User: The target is a MerR family transcriptional regulator.

Target sequence: MIRTLLALKGRLVREALAQLLAAEGDIDIIGGAATAHALRDALRDDRPDVAVVDADLVPLHQLARITAARPAGGGRLLILVEQRRAARVGPVLAEHGRRVGFLSRDVPPQRIAEGVRLLADGQLVLDPELVVAALEVAESPLTHRERDVLDVAAEGHPVREIAEKLAVSPGTVRNHLSRIMAKCGARTRLEAVRIARESGWI

Starting nanobody: EVQLVESGGGLVQPGGSLRLSCAASGFAISDYHMSWVRQAPGKGLEWIGRILLYGSTDYNPSLQSLVTISRDNSKNTLYLQMNSLRAEDTATYYCAREIGSGLRFDYWGQGTTVTVSS

Here is the predicted structure of the unmutated complex.
């Protein structure tokens, strides 16, 4: 039995997916999560083999870091991503390898079940449609580091807290924020967050 | 911290009905399978039934016609409705959180006692 966690905001969708996956016979739905906090708690405490996570629940960089920080032999993440965000998949996949898989949010549940099985077996999971969409979408002007900084800043944290969360100096955070604002064409941090969110860069 | 607290037990006459409550904290009850289990004096544990995280219910066949399990997600509370109670239903009733399938439980309440007696 593949011990599987479902982390999605919408209760109706989460319950429907749980019922469909549970009918597969080899997938055991051990829990759910509707918030980033609940997801982190369940990953730590329940230790699923695979967590199916909607990218709307947490930014992709935070999900990848959560996976990377887990001990060797820890569970895998199957991330459901909107096709318009496909450009953000490549850097995460390159950095985290086979510990993270990606499917479009629009795939039928059978594709999700197969993705769960493949990840549990250590195989690469990447939806070809996400690859094609990534080739067609303009790349974000933000670096990986700049996205990490902006994701934390979007939560409303001051520079010191951003620095603590990212394990860097406050001076480094300020330098990244200056570059981010320049790249977004923003005069304020709040404006940079808004532009980046609207453009799919974060 | 995860906590489960049962309430609603007490003395009830034969043929009566009773609804037990289980208030959960530290997690959302809609995120896990939740079970009711009972233990009559001097007996082992008897599984009554569960509500699955996706809303379906699953009952011990010997008790299915006598009990109904429900939840109120807004109050984070699990319920057990029992009808047509008999002396053999005298027991301590527990709610329990299931981890995965197979009726494995990681958290239990303290229990609430139901006594069926004239």
């Amino acid at each position: 039995m593949i011990r599987t966690l479902l982390a999605l905001k919408g209760r109706l969708v989460r319950e429907a997916l749980a019922q469909l996956l549970a009918a597969e016979g080899d997938i055991d739905i051990i829990g759910g999560a509707a918030t980033a906090h609940a997801l982190r708690d369940a990953l730590r405490d329940d230790r699923p083999d695979v967590a199916v996570v909607d990218a709307d629940l947490v930014p992709l960089h935070q999900l990848a870091r959560i996976t990377a920080a887990r001990p060797a032999g820890g569970g895998r993440l199957l991330i459901l991503v909107e096709q318009r965000r496909a450009a953000r998949v490549g850097p995460v996949l390159a950095e985290h390898g086979r510990r993270v898989g990606f499917l479009s949010r629009d795939v039928p549940p059978q594709r999700i079940a197969e993705g769960v099985r493949l990840l549990a077996d250590g195989q690469l999971v990447l939806d070809p449609e996400l690859v094609v969409a990534a080739l067609e979408v303009a790349e974000s002007p933000l670096t990986h580091r700049e996205r990490d900084v902006l994701d934390v800043a979007a939560e409303g944290h001051p520079v010191r807290e951003i620095a603590e969360k990212l394990a860097v100096s406050p001076g480094t955070v300020r330098n990244h924020l200056s570059r981010i604002m320049a790249k977004c064409g923003a005069r304020t941090r709040l404006e940079a967050v808004r532009i980046a969110r609207e453009s799919g860069w974060i | 911290e995860v906590q489960l607290v049962e309430s609603g037990g007490g003395l009830v006459q034969p043929g009566g009905s009773l609804r037990l409550s289980c208030a959960a904290s530290g997690f959302a009850i809609s995120d896990y399978h939740m079970s009711w289990v009972r233990q009559a004096p001097g007996k082992g544990l008897e599984w009554i039934g569960r509500i699955l995280l996706y809303g379906s219910t699953d009952y011990n066949p010997s008790l299915q016609s006598l009990v109904t399990i429900s939840r109120d997600n807004s109050k984070n509370t699990l319920y057990l409705q029992m009808n047509s109670l008999r002396a053999e239903d005298t027991a301590t009733y527990y709610c329990a959180r299931e981890i995965g399938s197979g009726l494995r439980f990681d958290y239990w309440g303290q229990g609430t006692t139901v006594t069926v007696s004239s």

Expert: Every structure and effect on binding discussed here is a computational prediction, not a measurement.

User: Binder Y54, in CDR2, lies against the target's helical residues E15, A18, Q19 and A22. How would Y54→W change the interaction?

Expert: It is predicted to strengthen it, so W54 enters the parent sequence. Tryptophan meets the same residues, and binder Y32 gains contact with target G31. The larger ring probably covers more of the surface around the small alanines.

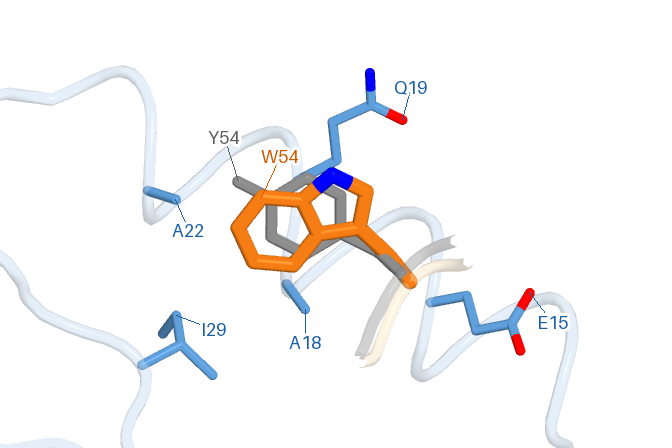
Y54→W, with the old side chain gray, the new one orange, and target E15, A18, Q19, A22 and I29 blue. In every panel, a dashed line is a polar contact in that particular model; the discussion ignores those that don't recur across predictions.

User: Binder D31, in CDR1, rests on target G32, their backbones hydrogen-bonded. Does D31→M represent an improvement?

Expert: No; predicted binding is neither better nor worse, and the parent sequence stands. Methionine keeps the backbone bond and adds target R14, A33 and A34. Binder R71 also comes near target R11, and that repulsion may offset the extra packing.

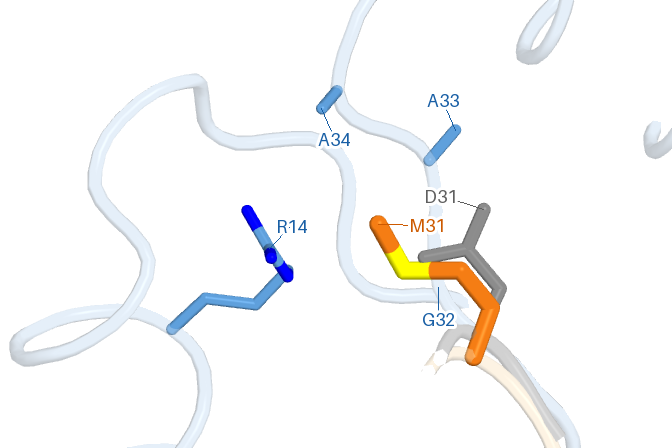
D31→M beside target R14, G32, A33 and A34.

User: Binder S101, in CDR3, hydrogen-bonds to target D28 through both backbone and side chain. I'm deciding whether to order S101→F. Does it bind better or worse?

Expert: Far worse in the prediction, with no reliable placement on the target. Phenylalanine lacks the hydroxyl that bonds to D28 and may be too bulky here.

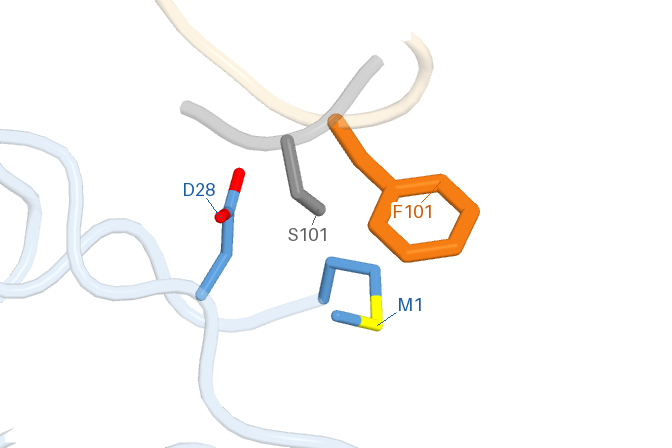
S101→F beside target M1 and D28.

User: Binder D31 sits on target G32, while binder I99, in CDR3, touches target I30 and D46. Tell me if D31→M + I99→L compromises binding.

Expert: It doesn't; it strengthens predicted binding, and both substitutions join the parent sequence. M31 spreads over target R14, G32, A33 and A34, while L99 keeps isoleucine's partners. Since D31→M alone is neutral, leucine may fit better, or the two may work only together.

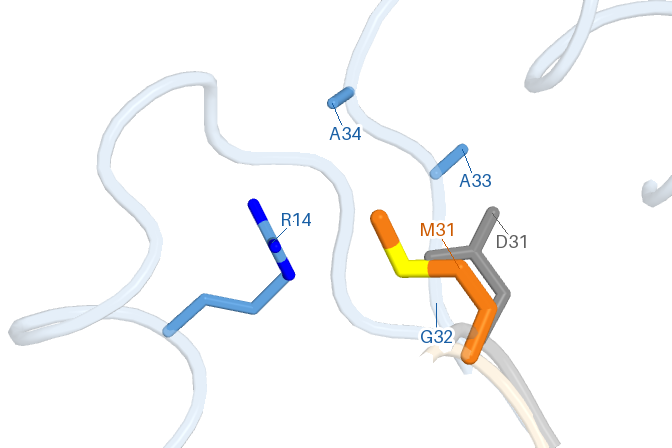
The D31→M substitution with target R14, G32, A33 and A34.

User: Binder D106, in CDR3, sits near the like charge of target D46. How would D106→N change the interaction?

Expert: It likely wouldn't change it, by the prediction, so D106 stays. Asparagine removes the charge and only grazes D46, suggesting that this repulsion costs little.

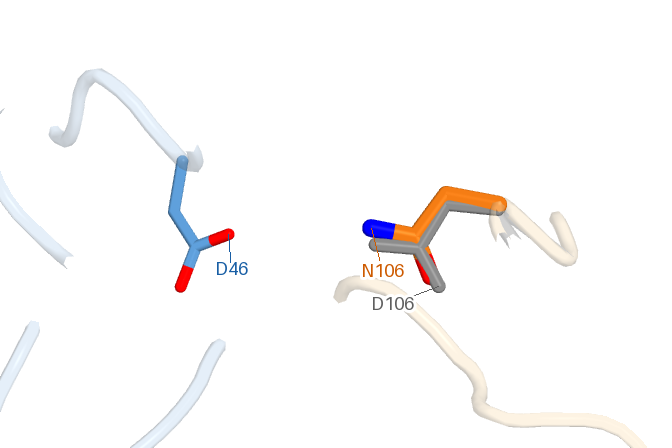
D106→N near target D46.

User: Binder L99 contacts target I30 and D46, and binder D106 is close to D46. Is L99→W + D106→E an improvement?

Expert: No, a predicted regression. W99 moves to target R3, making a backbone hydrogen bond, while E106 still faces a like charge. Binder L53 loses target I29, and framework R71 loses its salt bridge to target E15. The added bulk may shift the binder, though neither substitution is isolated.

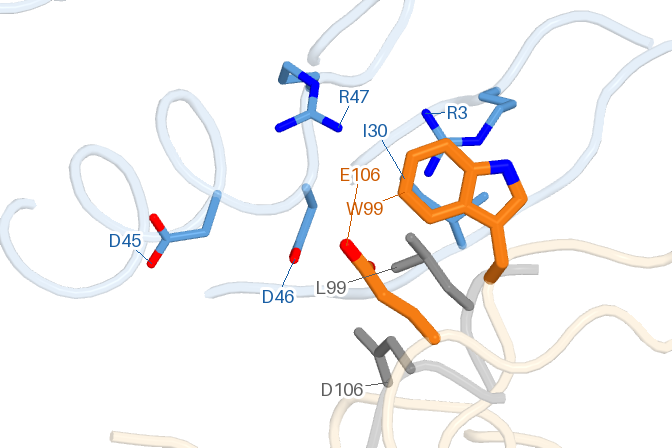
L99→W + D106→E among target R3, I30, D45, D46 and R47.

User: Binder M31 covers target R14 and G32 through A34; binder Y32 touches target G31 and hydrogen-bonds to D46. Would M31→I + Y32→L bind better or worse than the parent sequence?

Expert: Worse; predicted binding drops sharply, and no dependable complex emerges. Leucine cannot make tyrosine's hydrogen bond, and branched isoleucine may fit the target loop poorly. Either could be responsible.

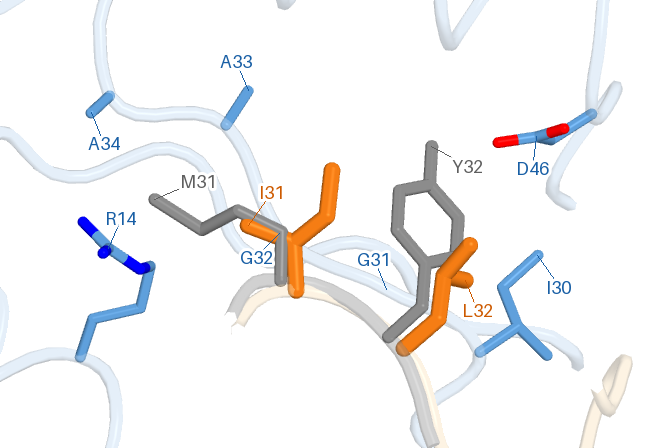
M31→I + Y32→L with target R14, I30 through A34, and D46.

User: Binder H33, in CDR1, brushes target I29, and binder S101 bonds to target D28. Tell me if H33→Y + S101→Y compromises binding.

Expert: Yes, modelled binding is severely compromised, leaving the binder's position uncertain. This echoes S101→F, so a ring at 101 could be enough to explain it; the effect of H33→Y remains unknown.

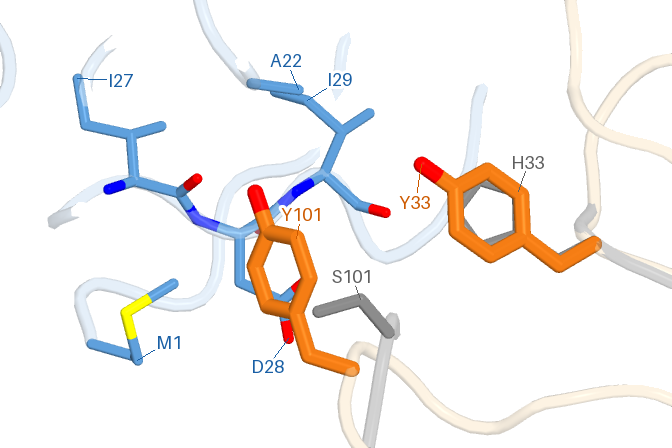
H33→Y + S101→Y laid onto the parent's pose, with target M1, A22, I27, D28 and I29.

User: Binder W54 covers target E15, A18, Q19 and A22, and binder L99 meets target I30 and D46. How would W54→N + L99→K change the interaction?

Expert: It is expected to weaken it greatly, with no trustworthy binding arrangement. Both substitutions trade hydrophobic packing surface for polar groups, probably costing more than lysine could recover near D46.

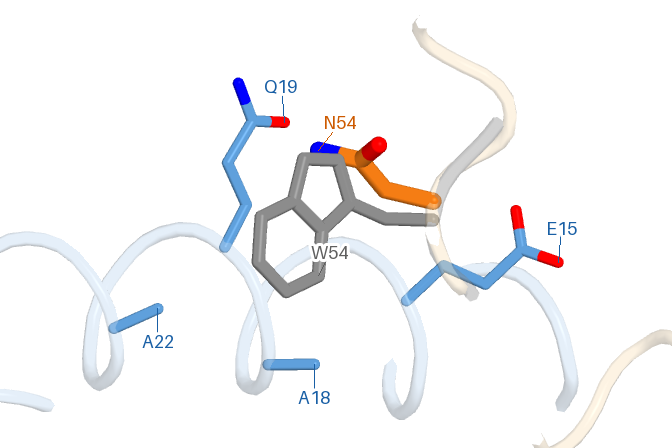
W54→N laid onto the parent's pose, with target E15, A18, Q19 and A22.

User: This step restores two starting residues, where binder M31 lies along the target's G32 loop and W54 on its helix. Does M31→D + W54→Y improve binding?

Expert: No, it is a computed regression. D31 keeps the backbone bond and forms a salt bridge with target R14, but gives up A33 and A34. Y54 touches the same helix residues with a smaller ring. The salt bridge apparently cannot repay the combined loss of packing.

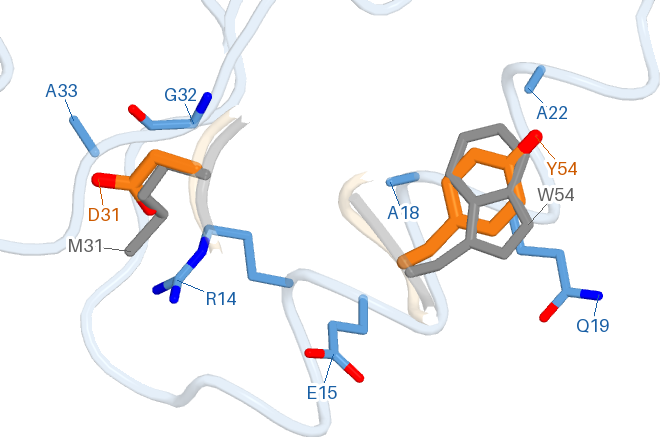
M31→D + W54→Y with target R14, E15, A18, Q19, A22, G32 and A33.

User: Binder A28, in CDR1, has no consistent target contact. If I order A28→S, should I expect better or worse binding?

Expert: Neither; it is predicted to be about the same, so A28 stays. Serine also finds no lasting partner, presumably being too far from the target.

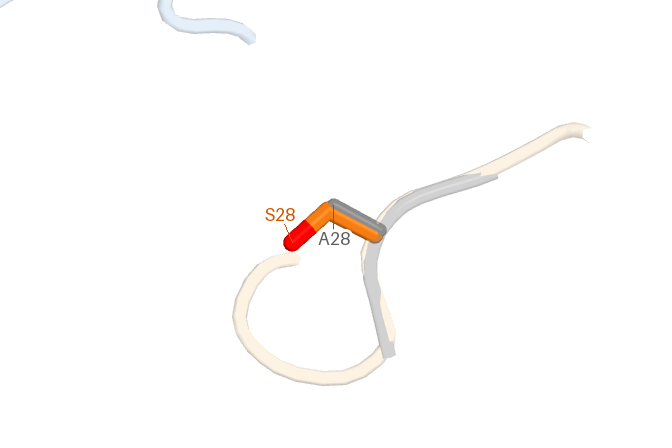
A28→S, with no target residue close enough to draw.

User: Binder W54 spans target E15, A18, Q19 and A22. Tell me if W54→T compromises binding.

Expert: Yes, heavily, according to the prediction. Threonine reaches only Q19. As a lone substitution, it supports the idea that this helix needs a broad side chain across it.

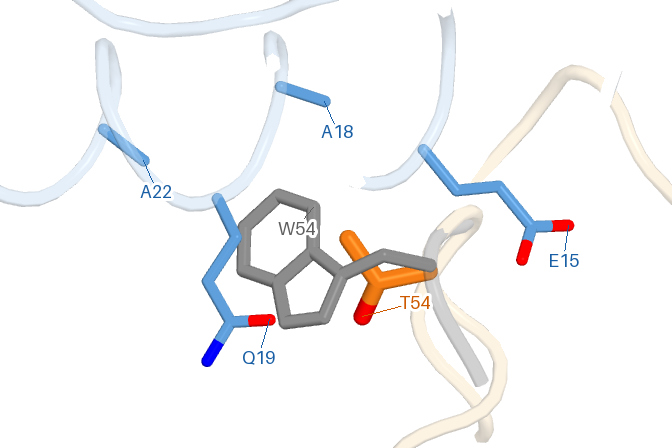
W54→T against target E15, A18, Q19 and A22.

User: Binder G100, in CDR3, only skims target D28, I29 and I30. How would G100→P change the interaction?

Expert: It would greatly weaken predicted binding, and the binder finds no convincing position. Proline restricts the backbone and removes its amide hydrogen, which may distort the loop carrying L99 and S101.

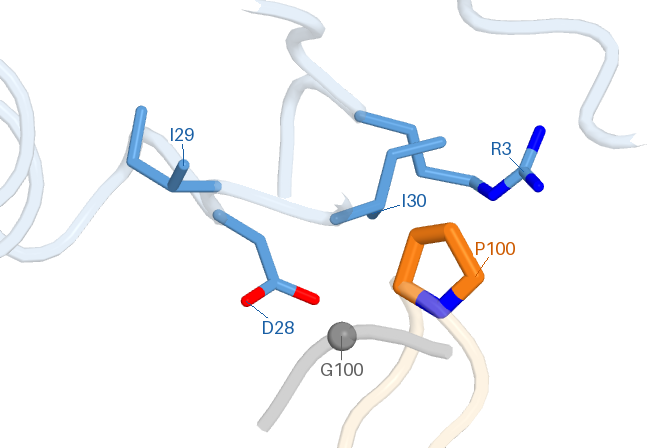
G100→P laid onto the parent's pose, with target R3, D28, I29 and I30.

User: Binder L53, in CDR2, rests against target I29 and G31, while binder R97, in CDR3, forms a salt bridge with target D46. Does L53→H + R97→Y represent an improvement?

Expert: No, a large predicted regression, with no reliable structure to inspect. Losing the charge pair or putting polar histidine on a nonpolar patch could each hurt; this step cannot separate them.

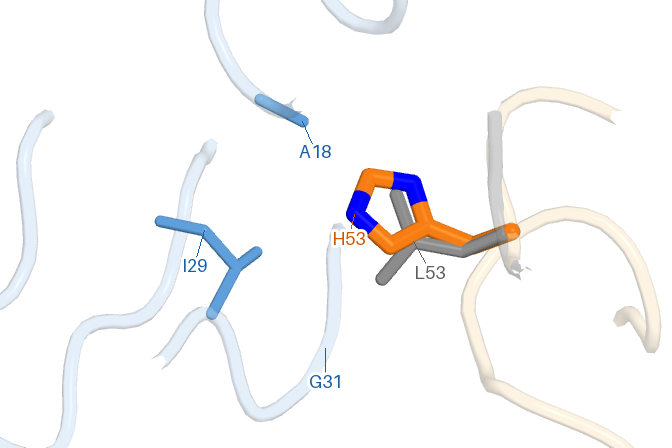
L53→H laid onto the parent's pose, with target A18, I29 and G31.

User: Binder L52, in CDR2, makes no persistent target contact. I'm considering ordering L52→F. Does it bind better or worse?

Expert: Better; predicted binding improves, and F52 joins the parent sequence. Phenylalanine has no persistent contact either, and binder L53 loses target I29, so the contacts don't explain the gain. An effect on the loop's shape is one possibility.

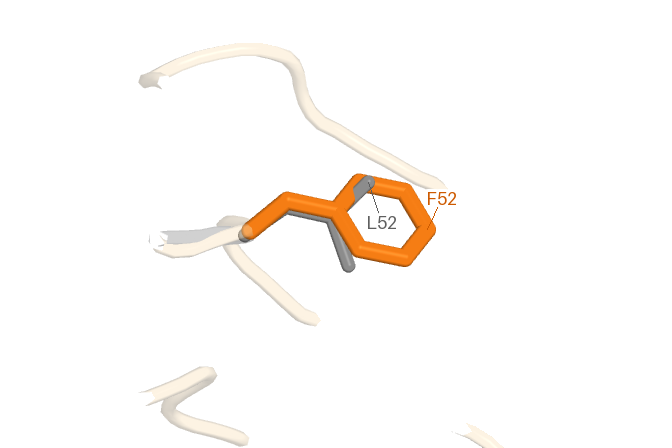
L52→F, with no target residue near enough to show.

User: Binder L53 now rests on target G31, and binder S101 bonds to target D28. Tell me if L53→F + S101→G compromises binding.

Expert: Yes, computed binding falls steeply. F53 reaches target A18, I29, G31 and G32, and binder W54 gains target I29, but G101 keeps only the backbone bond to D28. Binder M31 loses target A34, Y32 loses target G31, and R71 loses its salt bridge to target E15. The ring may displace its neighbors, or losing serine may loosen CDR3.

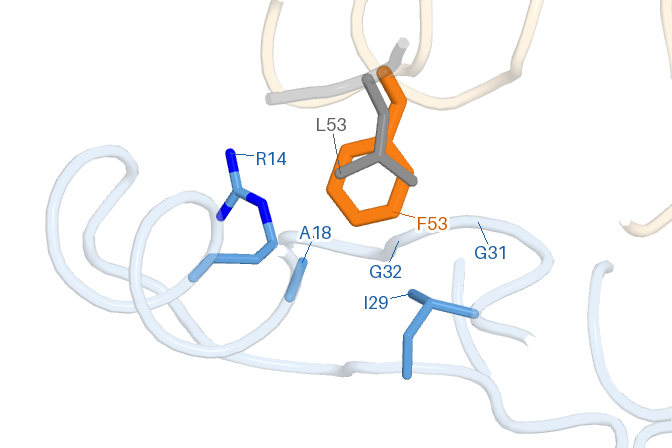
L53→F among target R14, A18, I29, G31 and G32.

User: Binder M31 still covers target R14 and the G32 loop, and W54 the target helix. With F52 present, how would M31→D + W54→Y change the interaction?

Expert: It is predicted to weaken it greatly, this time leaving no credible placement. That again suggests the packing from this pair matters, though the contacts don't show why the penalty is larger here.

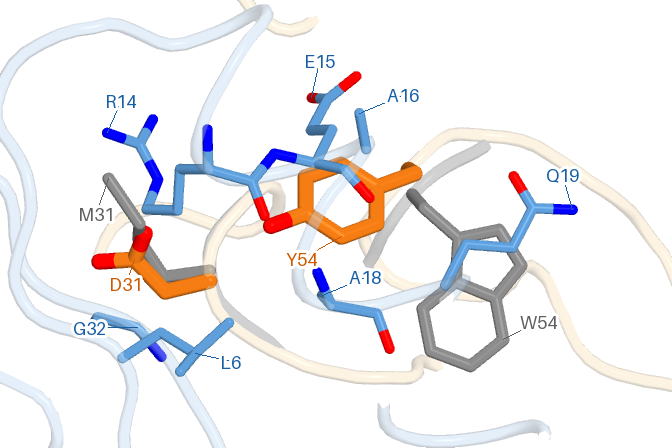
M31→D + W54→Y laid onto the parent's pose, with target residues including R14, E15, A18, Q19 and G32.

User: Binder Y32 lies against target G31 and D46, hydrogen-bonding to the latter. Is Y32→G an improvement?

Expert: No, a large regression in predicted binding. Glycine holds no stable target contact. Losing both ring and hydroxyl probably removes an anchor, and CDR1 may become more flexible.

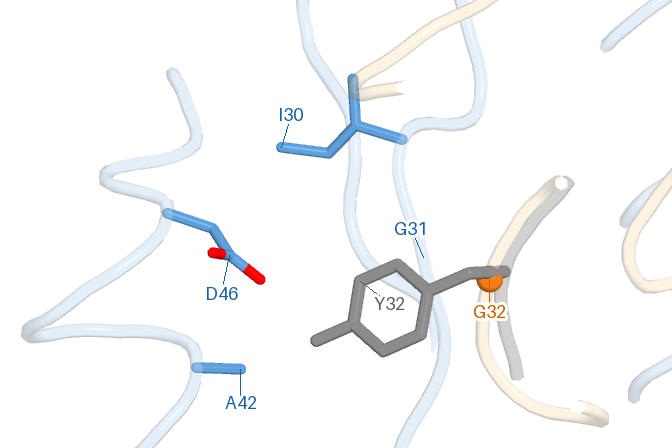
Binder Y32→G beside target I30, G31, A42 and D46.

User: Which design is best overall, and what does this target want from a binder?

Expert: The best carries D31→M + L52→F + Y54→W + I99→L and is predicted to bind far better than the start, with a confidently modelled interface.

Final sequence: EVQLVESGGGLVQPGGSLRLSCAASGFAISMYHMSWVRQAPGKGLEWIGRIFLWGSTDYNPSLQSLVTISRDNSKNTLYLQMNSLRAEDTATYYCARELGSGLRFDYWGQGTTVTVSS

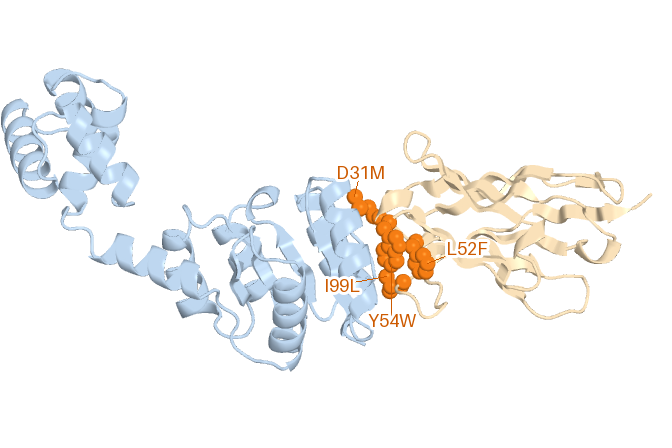
The final complex, with the target pale blue, the binder pale orange, and side chains that differ from the start as orange spheres.

The predictions favor a large aromatic at binder position 54, with tryptophan the best tried, across the target helix at E15, A18, Q19 and A22. They favor methionine at 31, along target R14 and the G32 loop, together with leucine at 99, against target I30 and D46. Phenylalanine at 52 helps for reasons the contacts leave open.

Around that packing, they favor keeping the polar links: binder Y32 and R97 to target D46, binder S101 to target D28, and binder R71 to target E15, although neither arginine is tested alone.

They argue against small polar residues at binder position 54, glycine at 32, proline at 100 and aromatic rings at 101. Replacing L53, or putting tryptophan or lysine at 99, also looks unfavorable, though only paired substitutions support that. Neither extra contacts nor relief of a like-charge pair guarantees better predicted binding.